# Swapping side chains on a minibinder for ribosomal protein L30

The target is the 50S ribosomal protein L30 from Gemmatimonadota.

Target sequence: MARNPVVGRQGPGHRAATIPAESEAKTLDVRQTRSSIGHPDTMRRTLRALGIRHHQQTVRVTNTESIRGMLYKVRHLIEVTPA

Starting binder: SNMSDDDVYDTVGDILQYVYRKYKLPEHLLDPMERIENLMYSIVVKAKSSKERRRLIRKFEKKLEKAAKKVEEEGDEEALDEFIAELEKIEAAQ

Structure prediction before any mutation:
């Protein structure tokens, strides 16, 4: 039972990232577009595991199931594009 | 140098998260907190020595905590806006 649901920042341009299927792209550019402030520490650790050390940084990753799982966990903080 | 740009980002981010949690700031203040984070990063990375970077970080952390304490104890959310305005002036002068 959640008593204090996490309410993310709201606005027309603030939406969860769409992650391309493996068949659509073999590599992805991932950019952190929002700060991790106010989110569980696991999200910041996931961003660091992806190689993203700061807000607005872009990294290139391989579109594997493991990477897709990590991207899903932080989908509200990132932008994903085919590379 | 002992404090790279990445170290600055990590340290500033840790400070913002720490202050947000310590002073129990409400969620509607997350956008101003993100603005402060970006301004602190922008200002500190332009300092050319690790000593100056650490000095600026300590100075800004103290000011941020003071503002956050006013929000928590007095409901004075304008304290964050005033800090943002101070940081914007510093950034513009660089």
């Amino acid at each position: 039972m959640a008593r204090n649901p996490v309410v993310g920042r709201q606005g027309p341009g603030h939406r969860a990232a769409t992650i391309p299927a493996e068949s659509e792209a073999k590599t992805l550019d991932v950019r952190q577009t929002r700060s991790s402030i106010g989110h569980p520490d696991t999200m910041r650790r996931t961003l660091r595991a992806l190689g993203i050390r700061h807000h607005q940084q872009t990294v290139r990753v391989t579109n594997t199931e493991s990477i897709r799982g990590m991207l899903y966990k932080v989908r509200h903080l990132i932008e994903v594009t085919p590379a | 140098s002992n404090m790279s740009d990445d170290d600055v980002y990590d340290t500033v981010g840790d400070i913002l998260q720490y202050v947000y949690r310590k002073y129990k700031l409400p969620e509607h203040l997350l956008d101003p907190m993100e603005r402060i984070e970006n301004l602190m990063y922008s200002i500190v990375v332009k300092a050319k020595s690790s000593k100056e970077r650490r000095r600026l970080i300590r100075k800004f952390e103290k000011k941020l905590e003071k503002a956050a304490k006013k929000v928590e104890e007095e409901g004075d959310e304008e304290a964050l806006d005033e800090f943002i305005a101070e940081l914007e002036k510093i950034e513009a002068a660089q």

Every structure and binding change described here comes from a computer prediction, and none has been measured.

## Round 1: Asp10→Thr + Leu16→Phe + Glu27→Ala

This variant looks like a worse predicted binder than the starting design, our first reference. The swaps remove acidic groups from the binder's first and second helices and enlarge a hydrophobic residue in the first. Neither design settles into a reliable position on the target, so contacts cannot explain the drop.

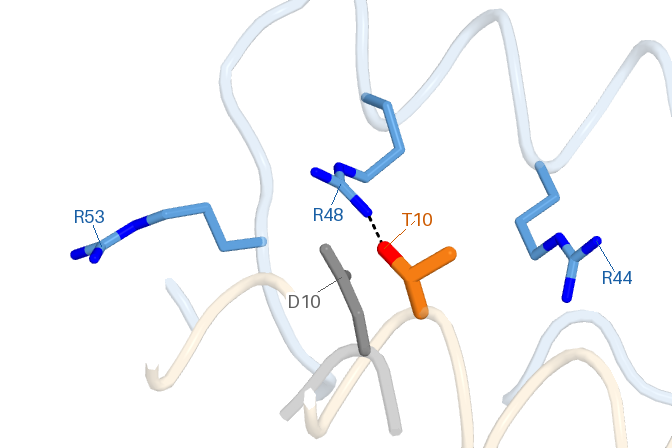
Asp10→Thr near target Arg44, Arg48 and Arg53, with the old side chain in gray, the new one in orange and target residues in blue. The close-ups each come from a single predicted structure, whose polar contacts are dashed; only those that persist from model to model count as bonds in the text.

## Round 2: Asp14→Tyr + Glu34→Ala

Predicted affinity stays about level. Binder Ala34, in the second helix, rests against target His55, while Tyr14, in the first, finds no lasting partner. The starting design offers no dependable contacts for comparison, and it remains the reference.

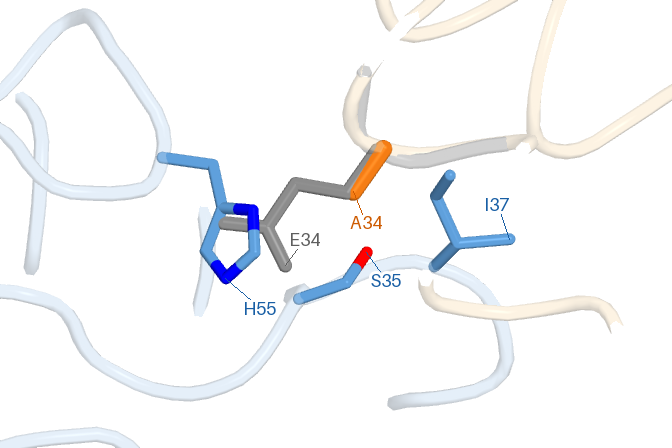
Glu34→Ala with target Ser35, Ile37 and His55, the old binder laid onto the new pose.

## Round 3: Tyr20→Gln + Asp31→Glu

With these swaps, the modelled complex is weaker. The binder loses an aromatic ring from its first helix and lengthens an acidic side chain in its second. Its placement is still uncertain, leaving no structural explanation, and both swaps are dropped.

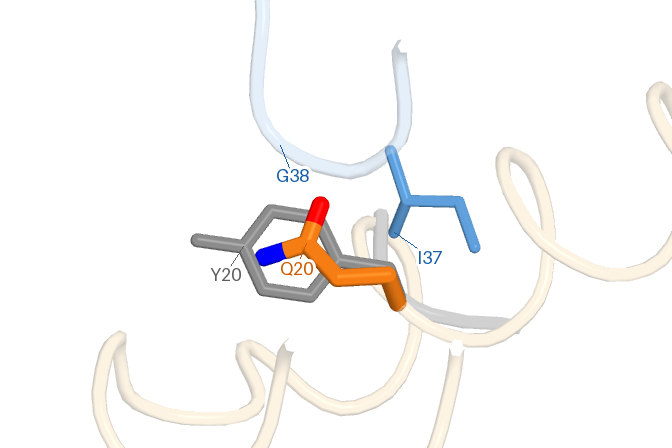
Tyr20→Gln beside target Ile37 and Gly38.

## Round 4: Leu30→Tyr + Asn38→Asp

This variant is predicted to be a far better binder, and it becomes the reference. The binder now has a well-defined position, with both new residues reaching out from its second helix. Tyr30 lies against target Gly11, Pro12, Arg34, Ser35 and Ile37, and hydrogen-bonds to the backbone of Ser35. Binder Asp38 touches target His55 and hydrogen-bonds to it.

A tyrosine can cover a loop surface while offering a polar tip, and aspartate is a good acceptor for a histidine's hydrogen. Either could help, but this round cannot divide the credit.

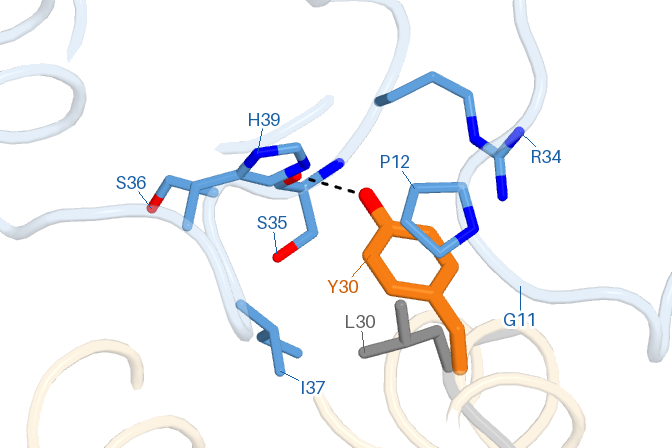
Leu30→Tyr among target Gly11, Pro12, Arg34, Ser35 and Ile37, the old binder laid onto the new pose.

## Round 5: Tyr20→Thr + Glu27→Gln

Computed affinity falls steeply. In the reference, binder Tyr20 covers target Ile37 and Gly38, while binder Glu27 touches target Pro12 and forms a backbone-to-backbone hydrogen bond with Gly11. The variant cannot be placed reliably. Glutamine could in principle keep a backbone bond, so the lost ring is the likelier cause, though it is not tested alone.

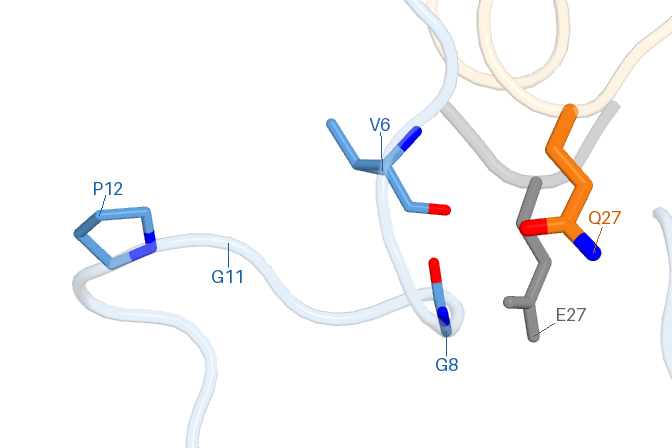
Glu27→Gln near target Val6, Gly8, Gly11 and Pro12.

## Round 6: Tyr20→Ala + Asp31→Leu

The predicted complex is much weaker. Alanine has little with which to replace Tyr20's cover over target Ile37 and Gly38. Binder Asp31 touches target Gly8 and forms a salt bridge with Arg34 in the reference, and leucine cannot pair with that charge. Either loss might explain why the binder no longer has a clear position.

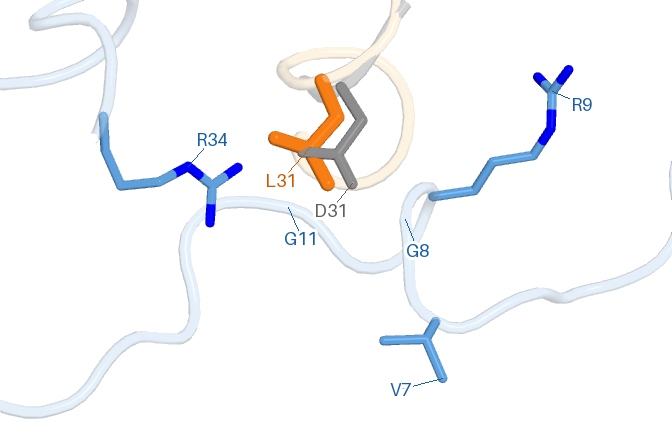
Asp31→Leu near target Gly8, Arg9 and Arg34, the variant laid onto the earlier design's pose.

## Round 7: Asp6→Glu + Tyr30→Glu

In the prediction, this looks like a far worse binder than the reference, and its placement becomes uncertain. Binder Asp6, early in the first helix, has a salt bridge to target Arg53, and glutamate keeps that charge at a longer reach. The change at binder position 30 is more drastic, putting a charge where a ring lay against target Pro12 and Ile37. That patch plausibly prefers a hydrophobic partner.

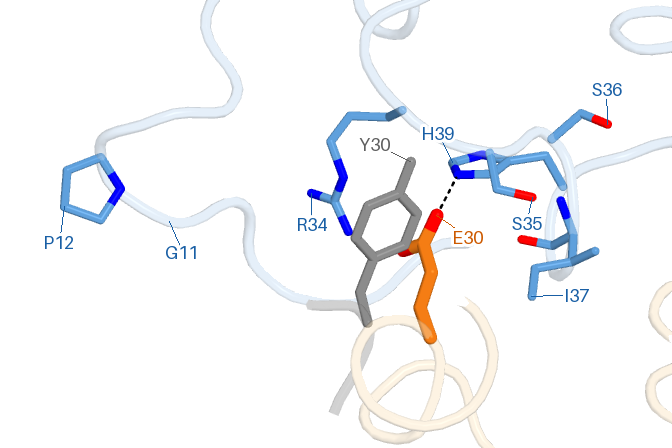
Tyr30→Glu among target Gly11, Pro12, Arg34, Ser35 and Ile37.

## Round 8: Glu34→Ser + Asp38→Asn + Glu77→Met

Expected affinity drops sharply, and no dependable binding arrangement emerges. In the reference, binder Glu34 sits against target Arg34, Ser35 and His55, with a salt bridge to the arginine and a hydrogen bond to the serine's backbone. Serine is short and uncharged, a poor substitute. Binder Asp38 also loses its charge beside target His55. Glu77, in the binder's fourth helix, has no steady contact to lose, so the second-helix swaps are the stronger suspects.

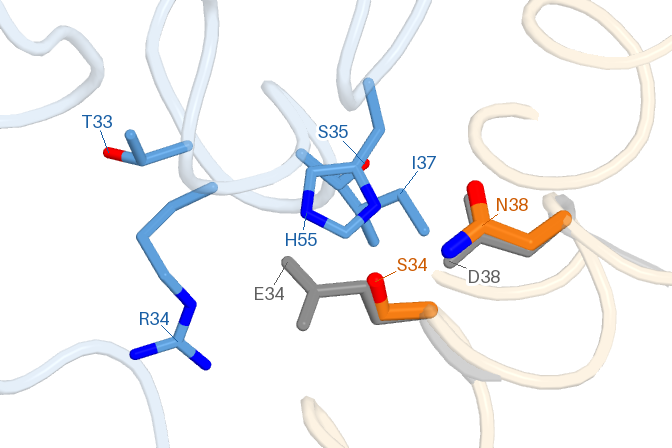
Glu34→Ser + Asp38→Asn near target Arg34, Ser35 and His55, the variant laid onto the earlier design's pose.

## Round 9: Leu16→Met + Tyr30→Leu + Asp38→Asn

These swaps give a weaker modelled complex. Binder Met16 touches target Ile37 just as leucine did. Leu30 meets target Arg9 and Ile37 but lacks the tyrosine's hydrogen bond, while Asn38 keeps a hydrogen bond to His55 without the accompanying packing.

The binder also shifts, breaking its Glu27 contacts with target Gly11 and Pro12 and its Asp81 salt bridge with Arg9. The losses are too widespread to pin on one swap, and the round 4 design remains the reference.

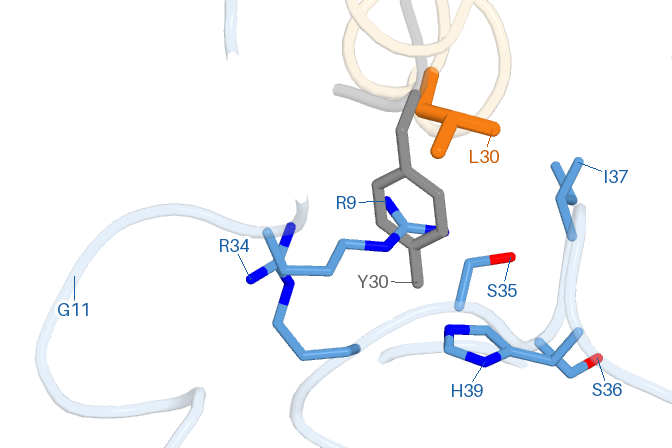
Tyr30→Leu near target Arg9, Arg34, Ser35 and Ile37.

## Round 10: Asp10→Trp + Glu77→Trp

The model rates this a worse binder than the reference. Binder Asp10 forms salt bridges with target Arg48 and Arg53, plus a hydrogen bond to Arg44 involving the backbone. Tryptophan lies against Arg44 and Arg48 but cannot balance their charge, and binder Asp14 loses its own bridge to Arg48. Binder Glu27 also leaves target Gly11 and Pro12.

There are gains: binder Trp77 reaches target Arg3, Asn4 and Pro5, and binder Tyr9 hydrogen-bonds to Gln32. Apparently they do not make up for the losses.

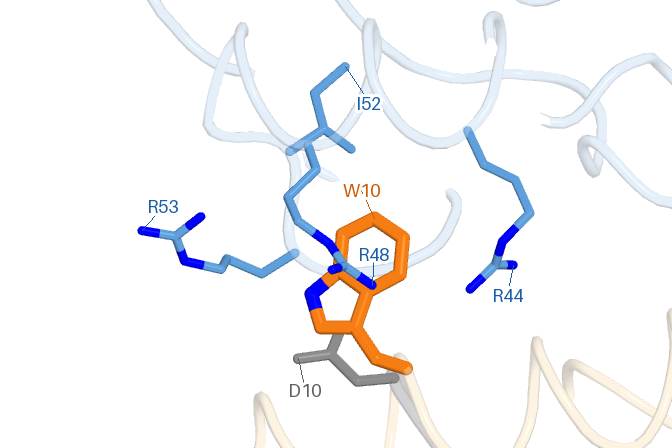
Asp10→Trp among target Arg44, Arg48, Ile52 and Arg53.

## Round 11: Arg21→Phe + Glu78→Met + Asp81→Glu

Predicted affinity falls a long way. Binder Arg21, in the first helix, normally hydrogen-bonds to the backbone of target His39 and pairs with Asp41. Phenylalanine can do neither and simply rests on Gly38.

In the binder's fourth helix, Met78 loses a faint contact with target Arg3, and Glu81 fails to keep the aspartate's salt bridges to Arg3 and Arg9 despite having the same charge. The binder shifts as well, taking Glu27 and Tyr30 away from target Gly11. Losing charge pairs at separate sites probably contributes.

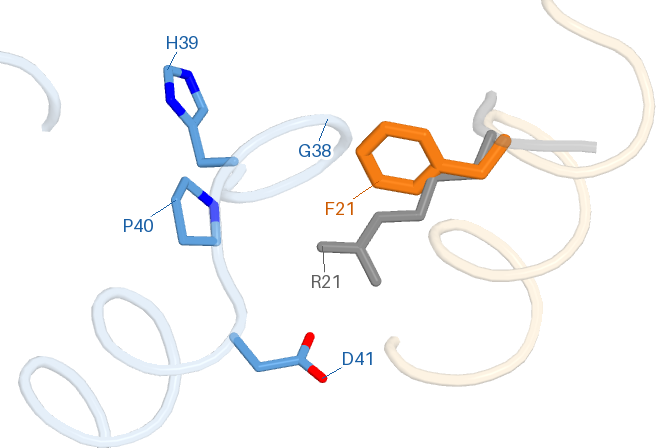
Arg21→Phe beside target Gly38, His39, Pro40 and Asp41.

## Round 12: Asp10→His + Glu77→Trp

The computed complex is much weaker than the reference, with no reliable placement. Round 10 also carries Trp77, so the extra decline comes from having histidine instead of tryptophan at binder position 10. Both give up the salt bridges to target Arg48 and Arg53. The larger ring may recover more through contact with the arginines.

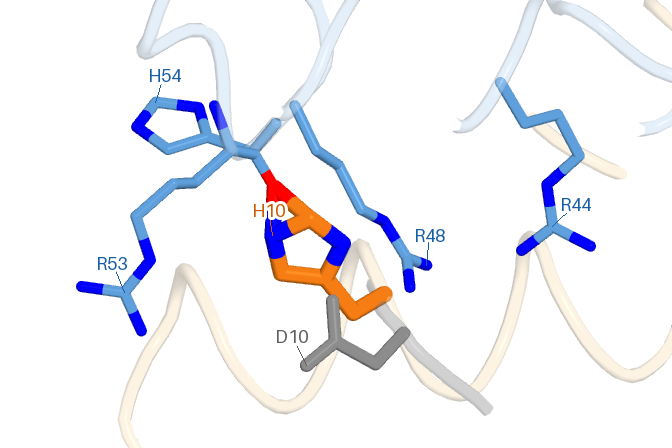
Asp10→His near target Arg44, Arg48, Arg53 and His54.

## Round 13: Glu34→Asp + Glu78→Tyr

This variant is expected to bind far worse, and its position on the target is unresolved. Binder Glu78 only grazes target Arg3 in the reference, which points suspicion at position 34. Aspartate keeps the charge but is one carbon shorter, perhaps too short to reach target Arg34 and the Ser35 backbone together.

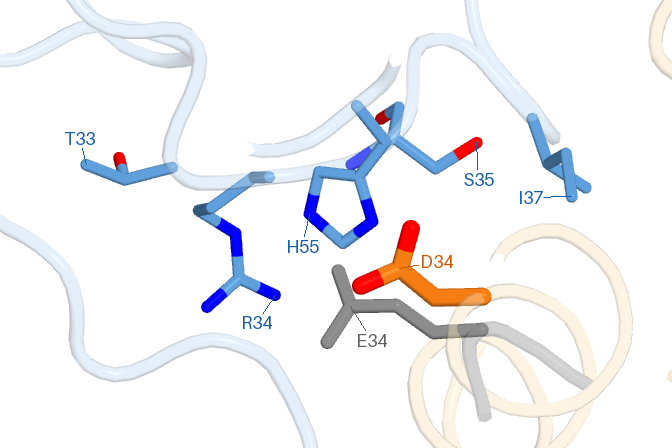
Glu34→Asp near target Arg34, Ser35, Ile37 and His55.

## Round 14: Asp6→Asn + Tyr41→Glu

Modelled affinity rises, making this the new reference. Binder Asn6 still touches target Arg53 but gives up the salt bridge. In the second helix, Glu41 only brushes target His54, where the tyrosine sat more firmly. Binder Glu27 also loses its backbone bond to target Gly11.

The contacts do not explain the gain, though they show that this particular salt bridge can be spared in this combination.

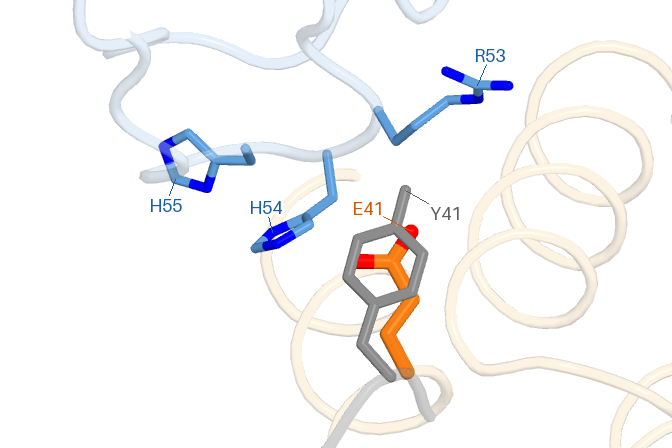
Tyr41→Glu beside target Arg53, His54 and His55.

## Round 15: Leu16→Met + Tyr30→Leu + Lys59→Glu

The predicted complex is tighter, and all three swaps join the reference. Binder Met16 keeps the contact with target Ile37. Leu30 trades the tyrosine's broad footprint and hydrogen bond for contact with Arg9 and Ile37. Binder Glu34 gains a hydrogen bond to target His55, while binder Glu27 lets go of Pro12, and His28 of Arg9 and Gln10.

Position 59, in the binder's third helix, has no steady contact before or after, though a more negative binder may suit this arginine-rich surface. Met16 and Leu30 also appear in round 9's weaker variant, there alongside Asn38. Keeping Asp38 may be what matters, but Glu59 and the round 14 swaps also separate the two designs.

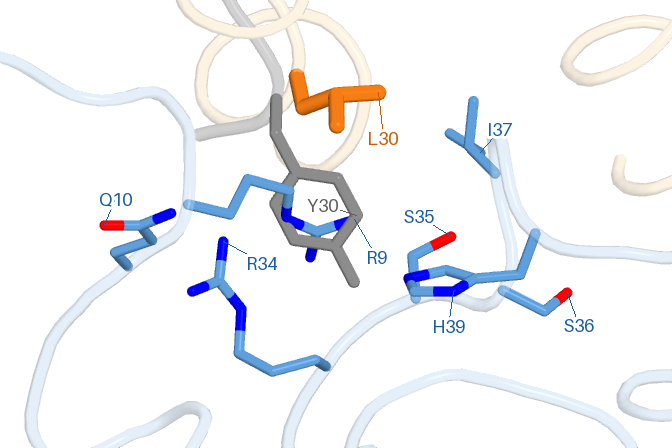
Tyr30→Leu near target Arg9, Gln10, Ser35 and Ile37.

## Round 16: Gln17→Trp + Arg21→Asn

This looks like a far worse binder in the model. In the reference, first-helix Gln17 hydrogen-bonds to the backbone of target Gly38 and His39 and to Asp41. Tryptophan keeps the His39 bond and lies against Ile37, Asp41 and Arg44, but loses the other bonds. Binder Asn21 merely skims Ile37, giving up the arginine's links to His39 and Asp41.

Nearby, binder Asp10 moves its backbone bond from target Arg44 to Arg48 and leans on Arg53, and Leu30 reaches Gly38. The added packing seems a poor trade for the polar network.

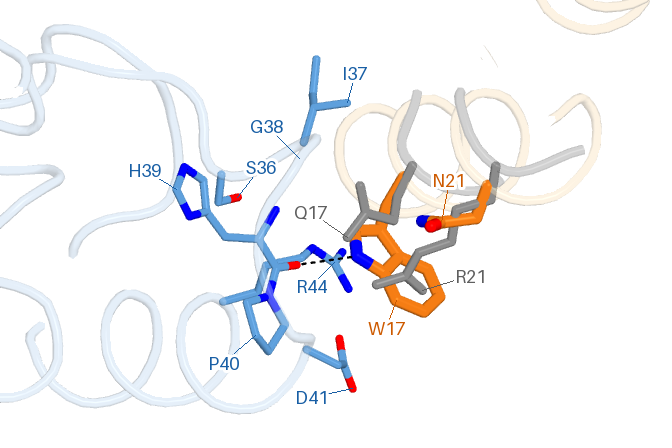
Gln17→Trp + Arg21→Asn near target Ile37, Gly38, His39, Asp41 and Arg44.

## Round 17: Tyr9→His + Gln17→Trp

Computed affinity is far below the reference. Binder His9 touches target Arg53 and His54 as the tyrosine did, and Trp17 makes the same contacts as in round 16. Although binder Arg21 is unchanged, its salt bridge to target Asp41 disappears, as does Asp10's backbone bond to Arg44. The extra packing by binder Asp10 and Leu30 returns without rescuing the design.

Trp17 is common to both rounds, suggesting that its bulk disturbs the neighbouring polar contacts.

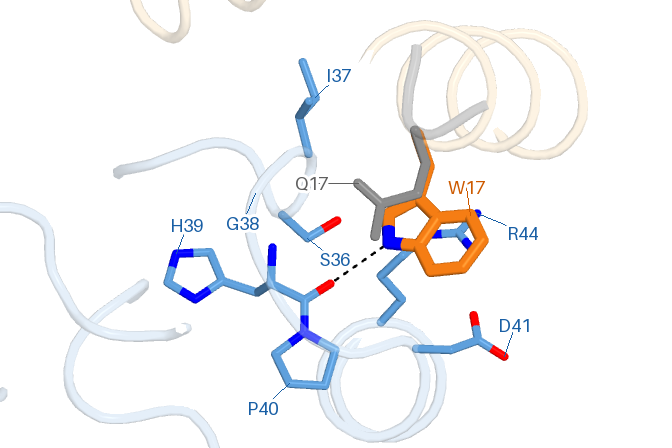
Gln17→Trp among target Gly38, His39, Asp41 and Arg44.

## Round 18: Glu27→Ser + Glu34→Phe

With this pair, the modelled complex is much weaker and has no settled geometry. Binder Glu27 has only glancing contact with target Gly8 and Arg9 in the reference. Glu34, by contrast, holds a salt bridge to target Arg34 and hydrogen bonds to Ser35 and His55. A phenylalanine side chain can supply none of these, making it the likelier cause.

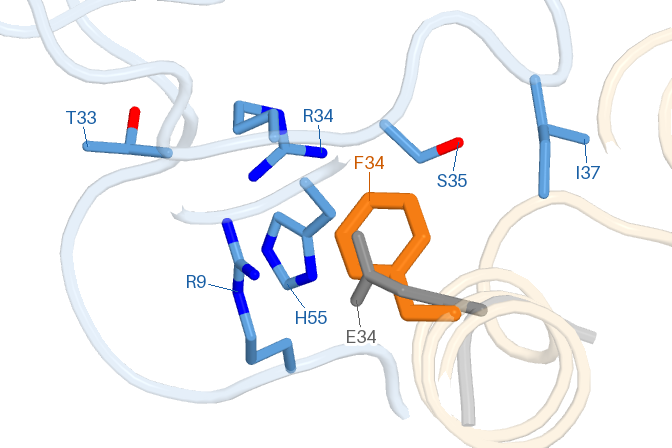
Glu34→Phe near target Arg9, Arg34, Ser35 and His55.

## Round 19: Asp10→Met + Glu34→Phe

The prediction is for a far worse binder than the reference, again without a trustworthy placement. The swaps remove the binder's Asp10 charge from beside target Arg48 and Arg53, and its Glu34 charge from beside Arg34. Hydrophobic side chains seem ill suited to these sites, though Phe34 already accompanies a large drop in round 18, so Met10's share is unknown.

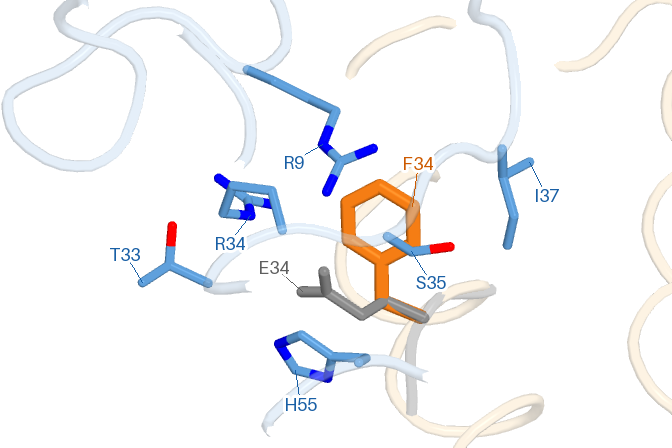
Glu34→Phe near target Arg34, Ser35 and His55, the variant laid onto the earlier design's pose.

## The final design

The best design overall comes from round 15. It carries Asp6→Asn + Leu16→Met + Asn38→Asp + Tyr41→Glu + Lys59→Glu, with position 30 back at its original leucine. It is predicted to bind far better than the start, through a confidently modelled interface.

Final binder: SNMSDNDVYDTVGDIMQYVYRKYKLPEHLLDPMERIEDLMESIVVKAKSSKERRRLIREFEKKLEKAAKKVEEEGDEEALDEFIAELEKIEAAQ

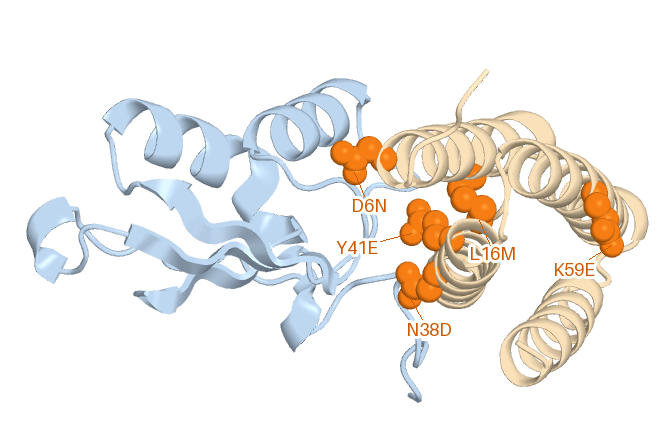
The whole final complex, with the target in pale blue, the binder in pale orange and the side chains that differ from the start as orange spheres.

## What this target wants

The predictions favor a binder whose first two helices meet the target's charges and loop backbone with matching polar groups, around a small hydrophobic patch. Since every round combines swaps, preferences at single positions are inferences.

On the first helix, they favor acidic Asp10 and Asp14 facing the target's Arg44, Arg48 and Arg53 cluster. Binder Gln17 and Arg21 supply hydrogen bonds to the target's Gly38–His39 backbone and engage Asp41. At the edge, binder Asn6 and Tyr9 rest against target Arg53, and position 6 need not be charged.

On the second helix, they favor a full-length glutamate at position 34, reaching target Arg34, Ser35 and His55. Binder Asp31 also pairs with Arg34, Glu37 hydrogen-bonds to Ser35, and Asp38 holds His55.

Target Ile37 is the hydrophobic centre. It is served by leucine or methionine at binder position 16, tyrosine at 20, and leucine or tyrosine at 30.

The predictions argue against removing the ring at binder position 20, putting glutamate at 30, shortening or neutralizing Glu34 in the docked design, and replacing Asp10, Gln17 or Arg21 with aromatic residues. On this surface, extra bulk does not appear to repay the loss of well-placed salt bridges and hydrogen bonds.